# Designing a minibinder against a Bacillota Cu-Zn superoxide dismutase

How do two helices grip a β-sheet whose exposed face mixes oily and aromatic side chains with polar and charged ones? The binder must cover nonpolar surface while finding partners for the polar groups it buries. Here the target is Cu-Zn superoxide dismutase from Bacillota, and the binder has 69 residues. All structures and outcomes below come from computation, and no affinity is measured.

Target sequence: MAFAYCAIKGGPLAPSIRGMVYFTDVPGGCKVCITINGLPPYKPASGNNPPVGPHGFHIHEFGNCNIGDPKDPFKSAGGHWNPTNQPHGNHAGDFPVIFSNNGYSFMCFFTNKFKVKDIIGKSIIIHESPDDYRTQPAGDSGRRLACGVIERV

Starting binder: MTLEEKLLQADEKAQSKIFEHARQNPSVEEERKFAKKTLKGLKKEVKKLIEEDEEERRRRGGRRGRRRR

Computed backbone of the complex, before any changes:
């Protein structure tokens, strides 16, 4: 049984975000659980402003959470992790969106698309807007609010 | 309990500890340190559970008896 964790830290667009993602190998795949606080309040799309929440949630290719441009942070993490060259909506790292409950969320789900060994050293990104699971390449999920590197003990 | 059930129970306990600590709003560094400490403990427990199961399997294998013609 292998396990990993990812401590999530908010970037300049949402500095209050803090969370933990936990990964455990289970029969046939991996269990993924997240606890997260400090999510911004929901806002519907308005004019040229994209919606805020529910939040896109993905594994990104590179374990590099350098902020870079504070208006478009975490480009260093690369795109969505896509080892099987699938369209977005079927990337191995495409996860259910995170709903905010006054800034708090908790969710667990199962995936058969990876084991813990496959994701060590990659990153988790929490996005501003909901993943539509249809728009290429990233589900129109908006800017990147928070990042963390997936670690093993 | 089976080995699988024991491992899943240990995993759930470790996750619960990590998430309960995280909900107390620690700093990111405190969160990482607590998770790392908790998972080091889980790693030791997992190793122990596996060794105990292997010992039990060796006892069962040794009890099968060896018939020679």
């Amino acid at each position: 049984m292998a396990f990993a964790y990812c401590a999530i830290k908010g970037g300049p667009l949402a500095p209050s975000i803090r969370g933990m993602v936990y990964f455990t190998d289970v029969p046939g795949g991996c269990k993924v659980c997240i606890t997260i606080n400090g999510l911004p309040p929901y806002k519907p799309a308005s004019g040229n402003n994209p919606p805020v929440g529910p939040h896109g949630f993905h594994i990104h290719e590179f374990g590099n959470c350098n902020i870079g441009d504070p208006k478009d942070p975490f480009k260093s993490a690369g795109g969505h992790w896509n080892p099987t060259n699938q369209p977005h909506g079927n990337h191995a790292g495409d996860f259910p969106v995170i709903f905010s409950n006054n800034g708090y969320s908790f969710m667990c789900f199962f995936t058969n698309k990876f084991k813990v060994k496959d994701i060590i050293g990659k990153s988790i990104i929490i996005h501003e807007s909901p993943d539509d699971y249809r728009t290429q390449p990233a589900g129109d999920s908006g800017r990147r609010l928070a990042c963390g590197v997936i670690e093993r003990v | 309990m089976t080995l699988e059930e024991k491992l899943l129970q240990a995993d759930e306990k470790a996750q619960s500890k990590i998430f309960e600590h995280a909900r107390q709003n620690p700093s990111v560094e405190e969160e990482r340190k607590f998770a790392k400490k908790t998972l080091k403990g889980l790693k030791k427990e997992v190793k122990k559970l596996i060794e105990e199961d292997e010992e039990e399997r060796r006892r069962r294998g040794g009890r099968r008896g060896r018939r020679r013609r």

Every mutation is in the binder. Each candidate is made from, and compared with, the parent sequence, meaning the leading design at that point.

## Leu8→Lys/Gln15→Ile

What happens when helix 1 takes a lysine at 8 and an isoleucine at 15?

Result: The pair is predicted to be very harmful, leaving no reliable binding arrangement. Leu8 only grazes the target, whereas Gln15 lies against target Tyr22 and Cys33 and hydrogen-bonds to target Lys31. Isoleucine cannot make that bond, though either mutation could be responsible.

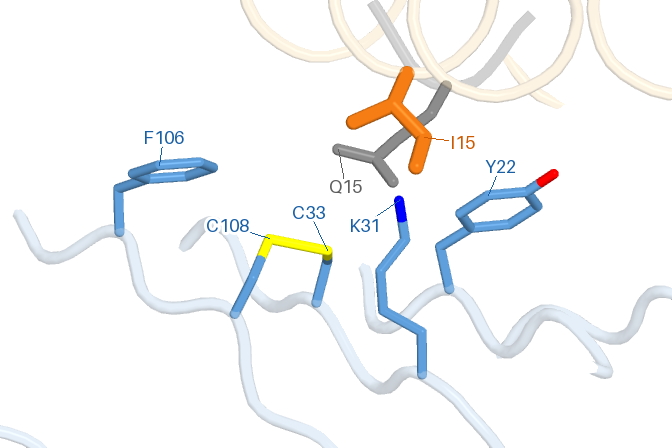
Gln15→Ile near target Tyr22, Lys31 and Cys33, with the old side chain gray, the new one orange and target residues blue. In every panel, a dashed line is a polar contact in that particular model; only those that persist from model to model count as bonds in the text.

## Phe19→Val

How does valine compare with phenylalanine in helix 1?

Result: It is predicted to be harmless, and the parent stays. Phe19 covers target Met20, Tyr22, Cys33, Ile34, Thr35 and Phe106, while valine reaches only Phe106. New contacts may compensate: binder Ala22 meets target Thr35 and Asn37, and binder Asn25 bonds to target Arg18.

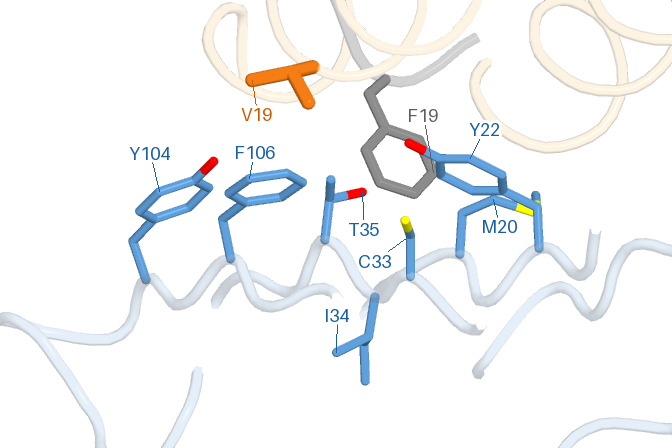
Phe19→Val beside target Met20, Tyr22, Cys33 and Phe106.

## Glu45→Leu

What does trading an acid for leucine in helix 2 do?

Result: This candidate is predicted to bind more tightly and becomes the parent sequence. Neither residue touches the target consistently. Binder Lys36 now meets target Tyr5, but that hardly explains the gain. Leucine's preference for helices may contribute.

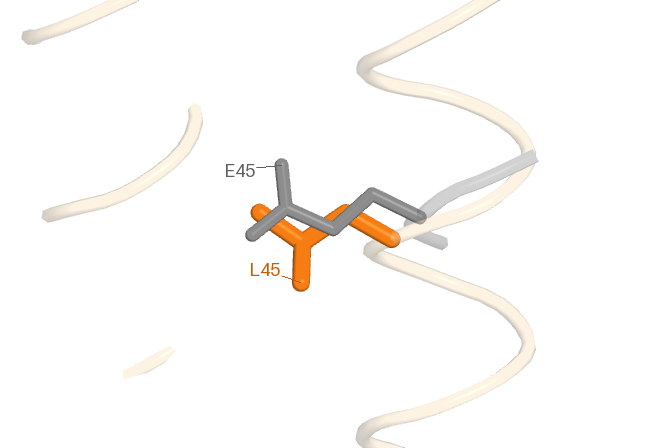
Glu45→Leu, with no target residue near enough to draw.

## Gln15→Lys/Ser27→Asp

How do new charges in helix 1 and the connecting loop fare?

Result: A much weaker binder is expected. Lys15 keeps target Tyr22 and bonds to Thr24 but leaves Cys33, while binder Asp11 loses its hydrogen bond to that tyrosine. Position 27 has no lasting target contact before or after.

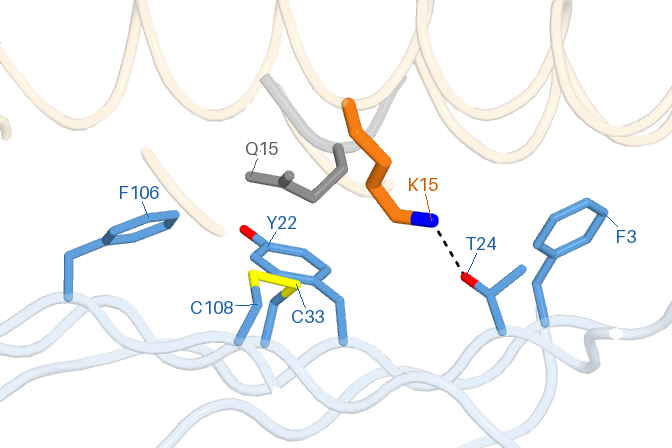
Gln15→Lys near target Tyr22, Thr24 and Cys33.

## Lys36→Phe/Leu39→Trp

What follows from placing two aromatic rings on helix 2?

Result: The change is computed to be strongly unfavorable, with no dependable placement of the binder. In the parent, Lys36 touches target Tyr5, and Leu39 nestles among target Phe3, Tyr5, Tyr22 and Val153. The rings may crowd this patch, but their effects cannot be separated.

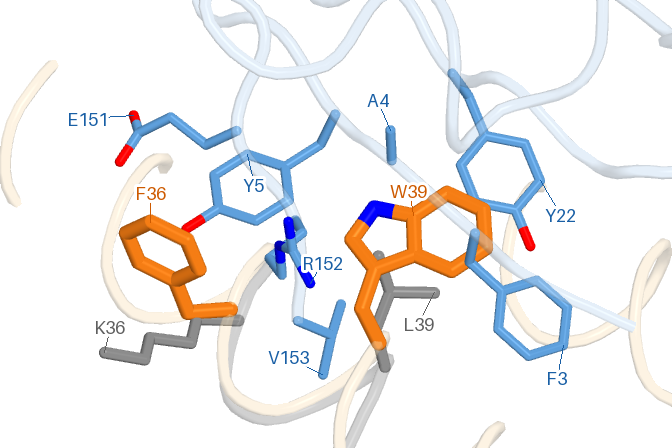
Lys36→Phe/Leu39→Trp laid onto the parent's pose, near target Phe3, Tyr5, Tyr22 and Val153.

## Gln15→Lys

What does this helix 1 lysine do alone?

Result: It is predicted to bind more weakly. Position 15 again trades target Cys33 for Thr24, binder Asp11 loses target Tyr22, and binder Ile18 loses target Met20. The milder penalty suggests that Ser27→Asp adds to the earlier loss, for reasons the contacts do not show.

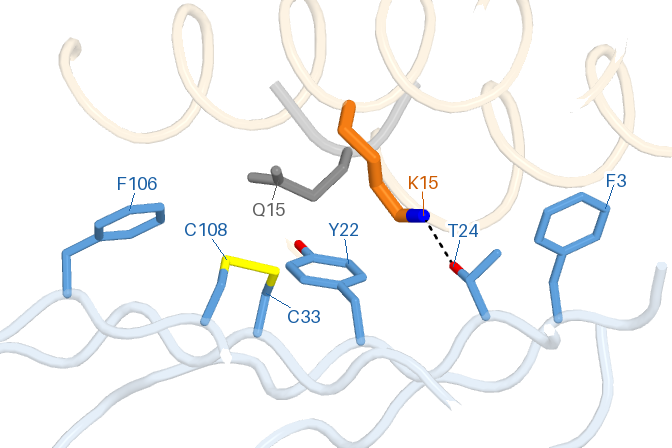
Gln15→Lys alone, near target Tyr22, Thr24 and Cys33.

## Thr2→Ser

Does a methyl group near the N-terminus matter?

Result: Removing it is predicted to be harmless, and the parent is retained. Neither side chain engages the target steadily. A new hydrogen bond from binder Pro26's backbone to target Arg18 brings no clear benefit.

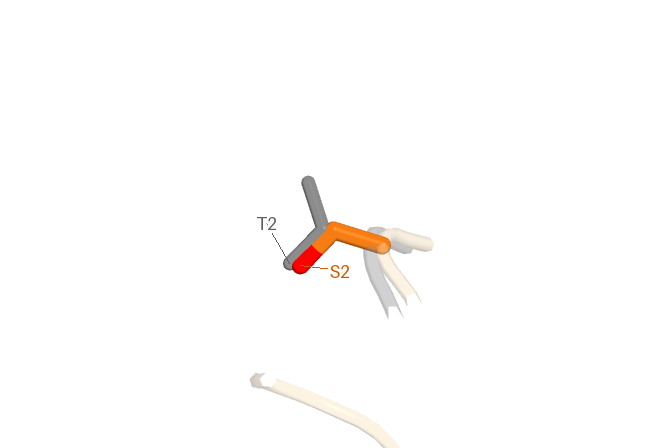
Thr2→Ser, with no target residue within drawing range.

## Phe19→Ala/Arg23→Tyr

What if helix 1 loses one ring and gains another a turn later?

Result: This candidate is expected to be a far weaker binder, and its position on the target is uncertain. Alanine can cover little of Phe19's patch, and tyrosine replaces an arginine resting against target Tyr104. Since valine is tolerated at 19, losing the ring need not be the whole explanation.

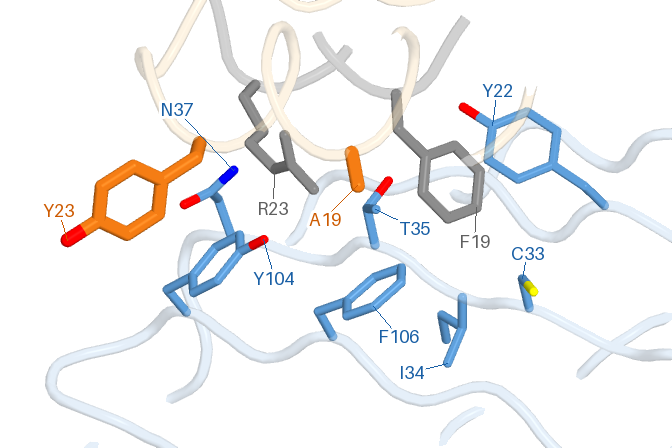
Phe19→Ala/Arg23→Tyr near target Tyr22, Thr35, Tyr104 and Phe106.

## Glu12→Gln/Glu31→Leu

How does the binder respond to losing an acid from each helix?

Result: The pair is predicted to be helpful and joins Leu45 in the new parent sequence. Position 12 still only brushes target Lys31. Binder Glu31 skims the sheet, whereas Leu31 settles against target Arg18 and Gly19. The backbones of binder Ala22 and Asn25 also bond to target Asn37 and Arg18, respectively. Leucine plausibly suits the exposed surface at a glycine better than a charge does, but neither mutation is tested alone.

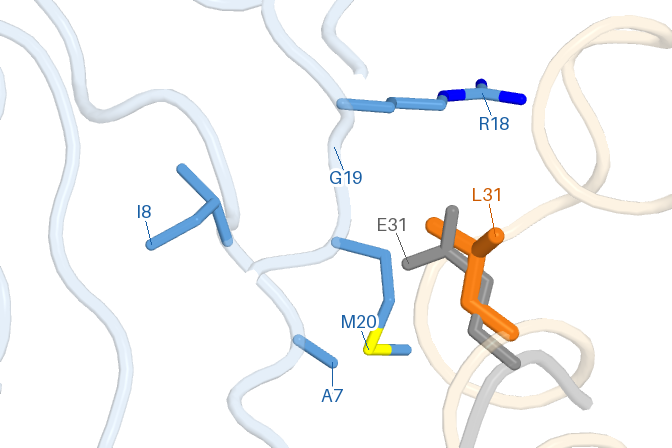
Glu31→Leu beside target Arg18, Gly19 and Met20.

## Thr2→Ser/Gln15→Lys

How do these N-terminal and helix 1 mutations behave together?

Result: Weaker binding is predicted. Ser2 stays clear of the target. Lys15 retains target Tyr22 and Cys33, but replaces a hydrogen bond to target Lys31 with a nearby like charge. Binder Asp11 also loses its salt bridge to Lys31.

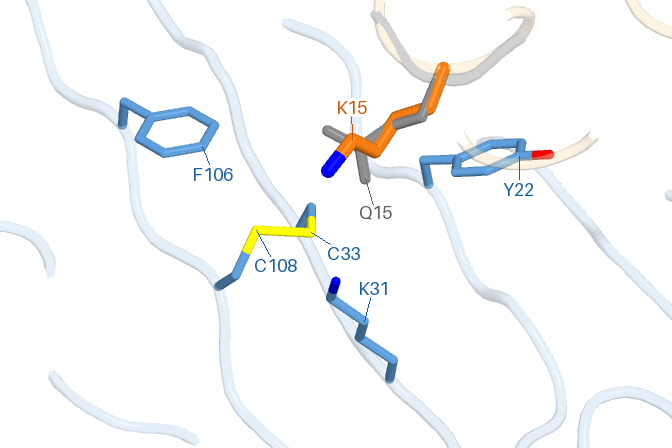
Gln15→Lys beside target Tyr22, Lys31 and Cys33.

## Val28→Leu/Leu39→Phe

What do larger nonpolar side chains on helix 2 do?

Result: They are computed to be highly unfavorable. Position 28 keeps target Lys9 but exchanges Arg18 for Ala7, and position 39 loses target Phe3. Binder Asn25's backbone bond to target Arg18 also disappears. Extra bulk at either position may unseat the helix.

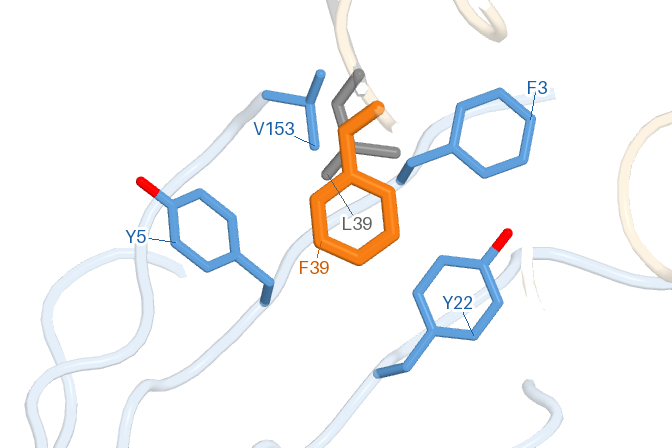
Leu39→Phe among target Phe3, Tyr5, Tyr22 and Val153.

## Phe19→Met/Leu39→Phe

What about methionine in helix 1 with phenylalanine in helix 2?

Result: The candidate is predicted to bind much more weakly. Met19 reaches only target Phe106, and binder Asp11 loses target Met1 and Tyr22. Phe39 keeps leucine's partners, so similar contacts there do not establish a good fit.

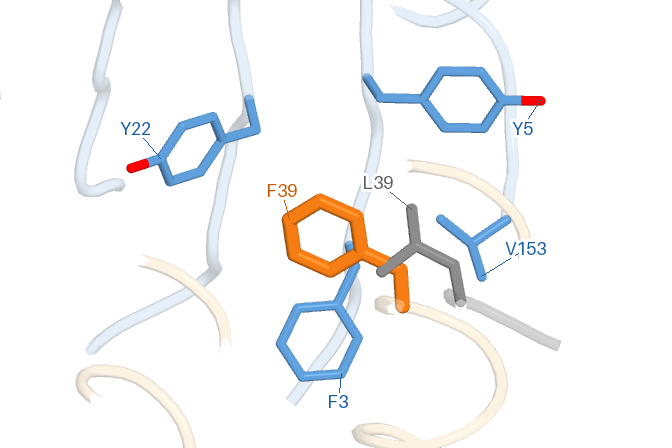
Leu39→Phe, from the pair with Phe19→Met, near target Phe3, Tyr5 and Tyr22.

## Gln15→Lys

How does this single mutation act in the present parent?

Result: It is predicted to be harmful. Lys15 approaches target Lys31, and binder Asp11's salt bridge breaks. Repulsion may contribute here, but the feature shared by every Lys15 candidate is a disturbed Asp11, which suggests that glutamine better preserves this polar network.

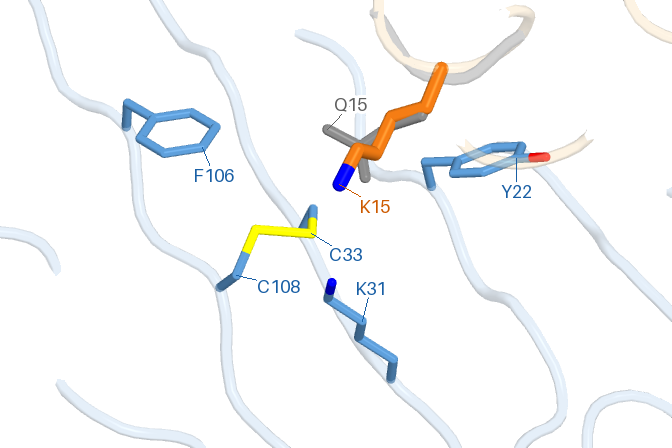
Gln15→Lys in this parent, near target Tyr22, Lys31 and Cys33.

## Thr2→Ser

What does the N-terminal serine do alone in this parent?

Result: Predicted binding is essentially unchanged, as are the contacts, so Thr2 stays. This supports the lysine as the cause of the loss in Thr2→Ser/Gln15→Lys.

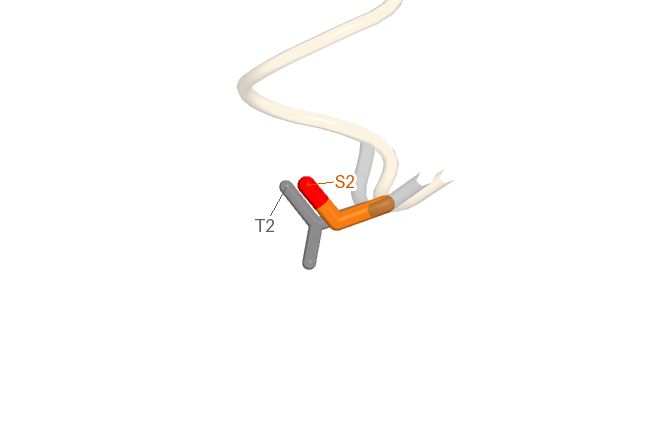
Thr2→Ser in this parent, with no target residue close enough to show.

## Arg32→Phe/Ala35→Phe

How do phenylalanines on successive turns of helix 2 fare?

Result: A far weaker binder is expected, with no trustworthy model of the complex. Arg32 contacts target Ala7 and forms a salt bridge with Glu151, which phenylalanine cannot do. Binder Ala35 fits against target Tyr5 and Met20, where a ring may lack room. Either change could cause the loss.

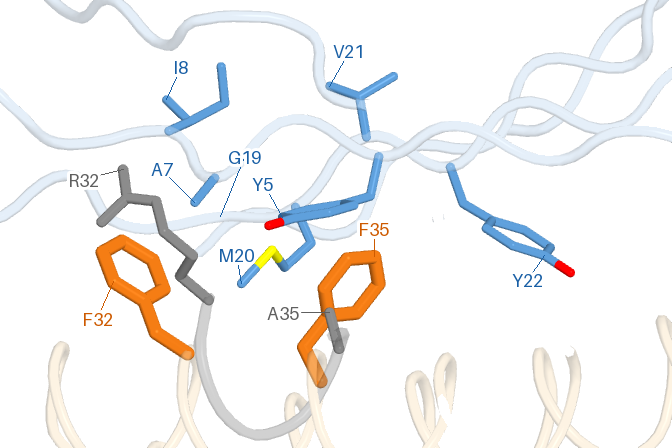
Arg32→Phe/Ala35→Phe near target Tyr5, Ala7 and Met20.

## Asp11→Glu

What difference does one more methylene make to this helix 1 acid?

Result: The longer side chain is computed to be unfavorable. Glu11 keeps the salt bridge to target Lys31 and the hydrogen bond to Tyr22, but loses the bond to Thr24 and contact with Met1. Side-chain length appears to matter even when charge is preserved.

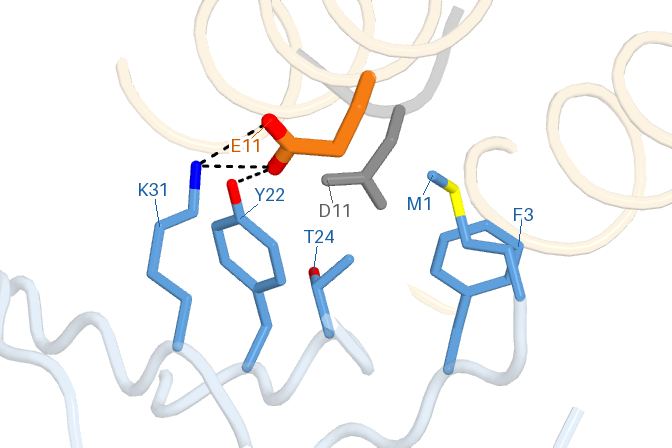
Asp11→Glu among target Met1, Tyr22, Thr24 and Lys31.

## Asp11→Tyr/Leu31→Trp

What happens with a large aromatic residue on each helix?

Result: The combination is predicted to be severely harmful. Tyr11 touches target Phe3 and Thr24 but gives up aspartate's hydrogen bonds and salt bridge. Trp31 extends to target Met20 and Thr35, while binder Gln15 leaves target Tyr22 and Cys33. The added surface seems unable to offset the lost network, though neither mutation is isolated.

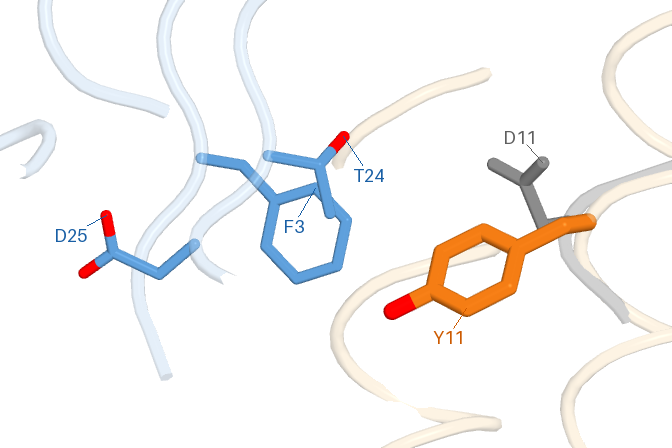
Asp11→Tyr near target Phe3, Thr24 and Asp25, with the old binder laid onto the new pose.

## Phe19→Gln/Leu39→Phe

What does an amide in helix 1 do alongside a ring in helix 2?

Result: Much weaker binding is predicted. Gln19 bonds to target Tyr104 and touches Phe106 but abandons the rest of Phe19's patch, and binder Asp11 loses target Tyr22. Phe39 keeps leucine's neighbors. It recurs in large predicted losses, making it a suspect, but it never appears alone.

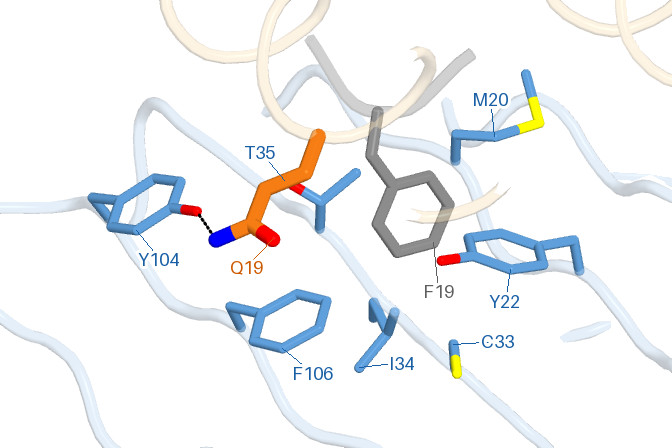
Phe19→Gln near target Thr35, Tyr104 and Phe106.

## What this target wants from a binder

The best design carries Glu12→Gln/Glu31→Leu/Glu45→Leu. It is predicted to bind much more tightly than the starting binder, through a confidently modelled interface.

Final binder: MTLEEKLLQADQKAQSKIFEHARQNPSVEELRKFAKKTLKGLKKLVKKLIEEDEEERRRRGGRRGRRRR

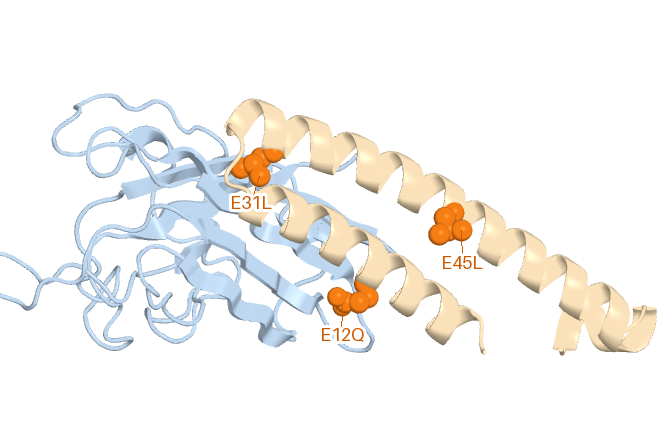
The final complex, with the target pale blue, the binder pale orange and the changed side chains as orange spheres.

On helix 1, the predictions favor a short acid at 11 to engage target Tyr22, Thr24 and Lys31, with a neutral amide at 15. Phenylalanine at 19 covers the patch from target Met20 to Phe106, although valine is tolerated.

On helix 2, they favor keeping Val28, Ala35 and Leu39 as modest nonpolar side chains against the sheet, with Arg32 paired to target Glu151. These preferences rest on double mutations, as does the one for Leu31 with Gln12. Away from the interface, leucine is favored over glutamate at 45, and either threonine or serine serves at 2.

The predictions argue against lysine at 15, a longer acid at 11, and combinations that put new aromatic rings on helix 2's binding face.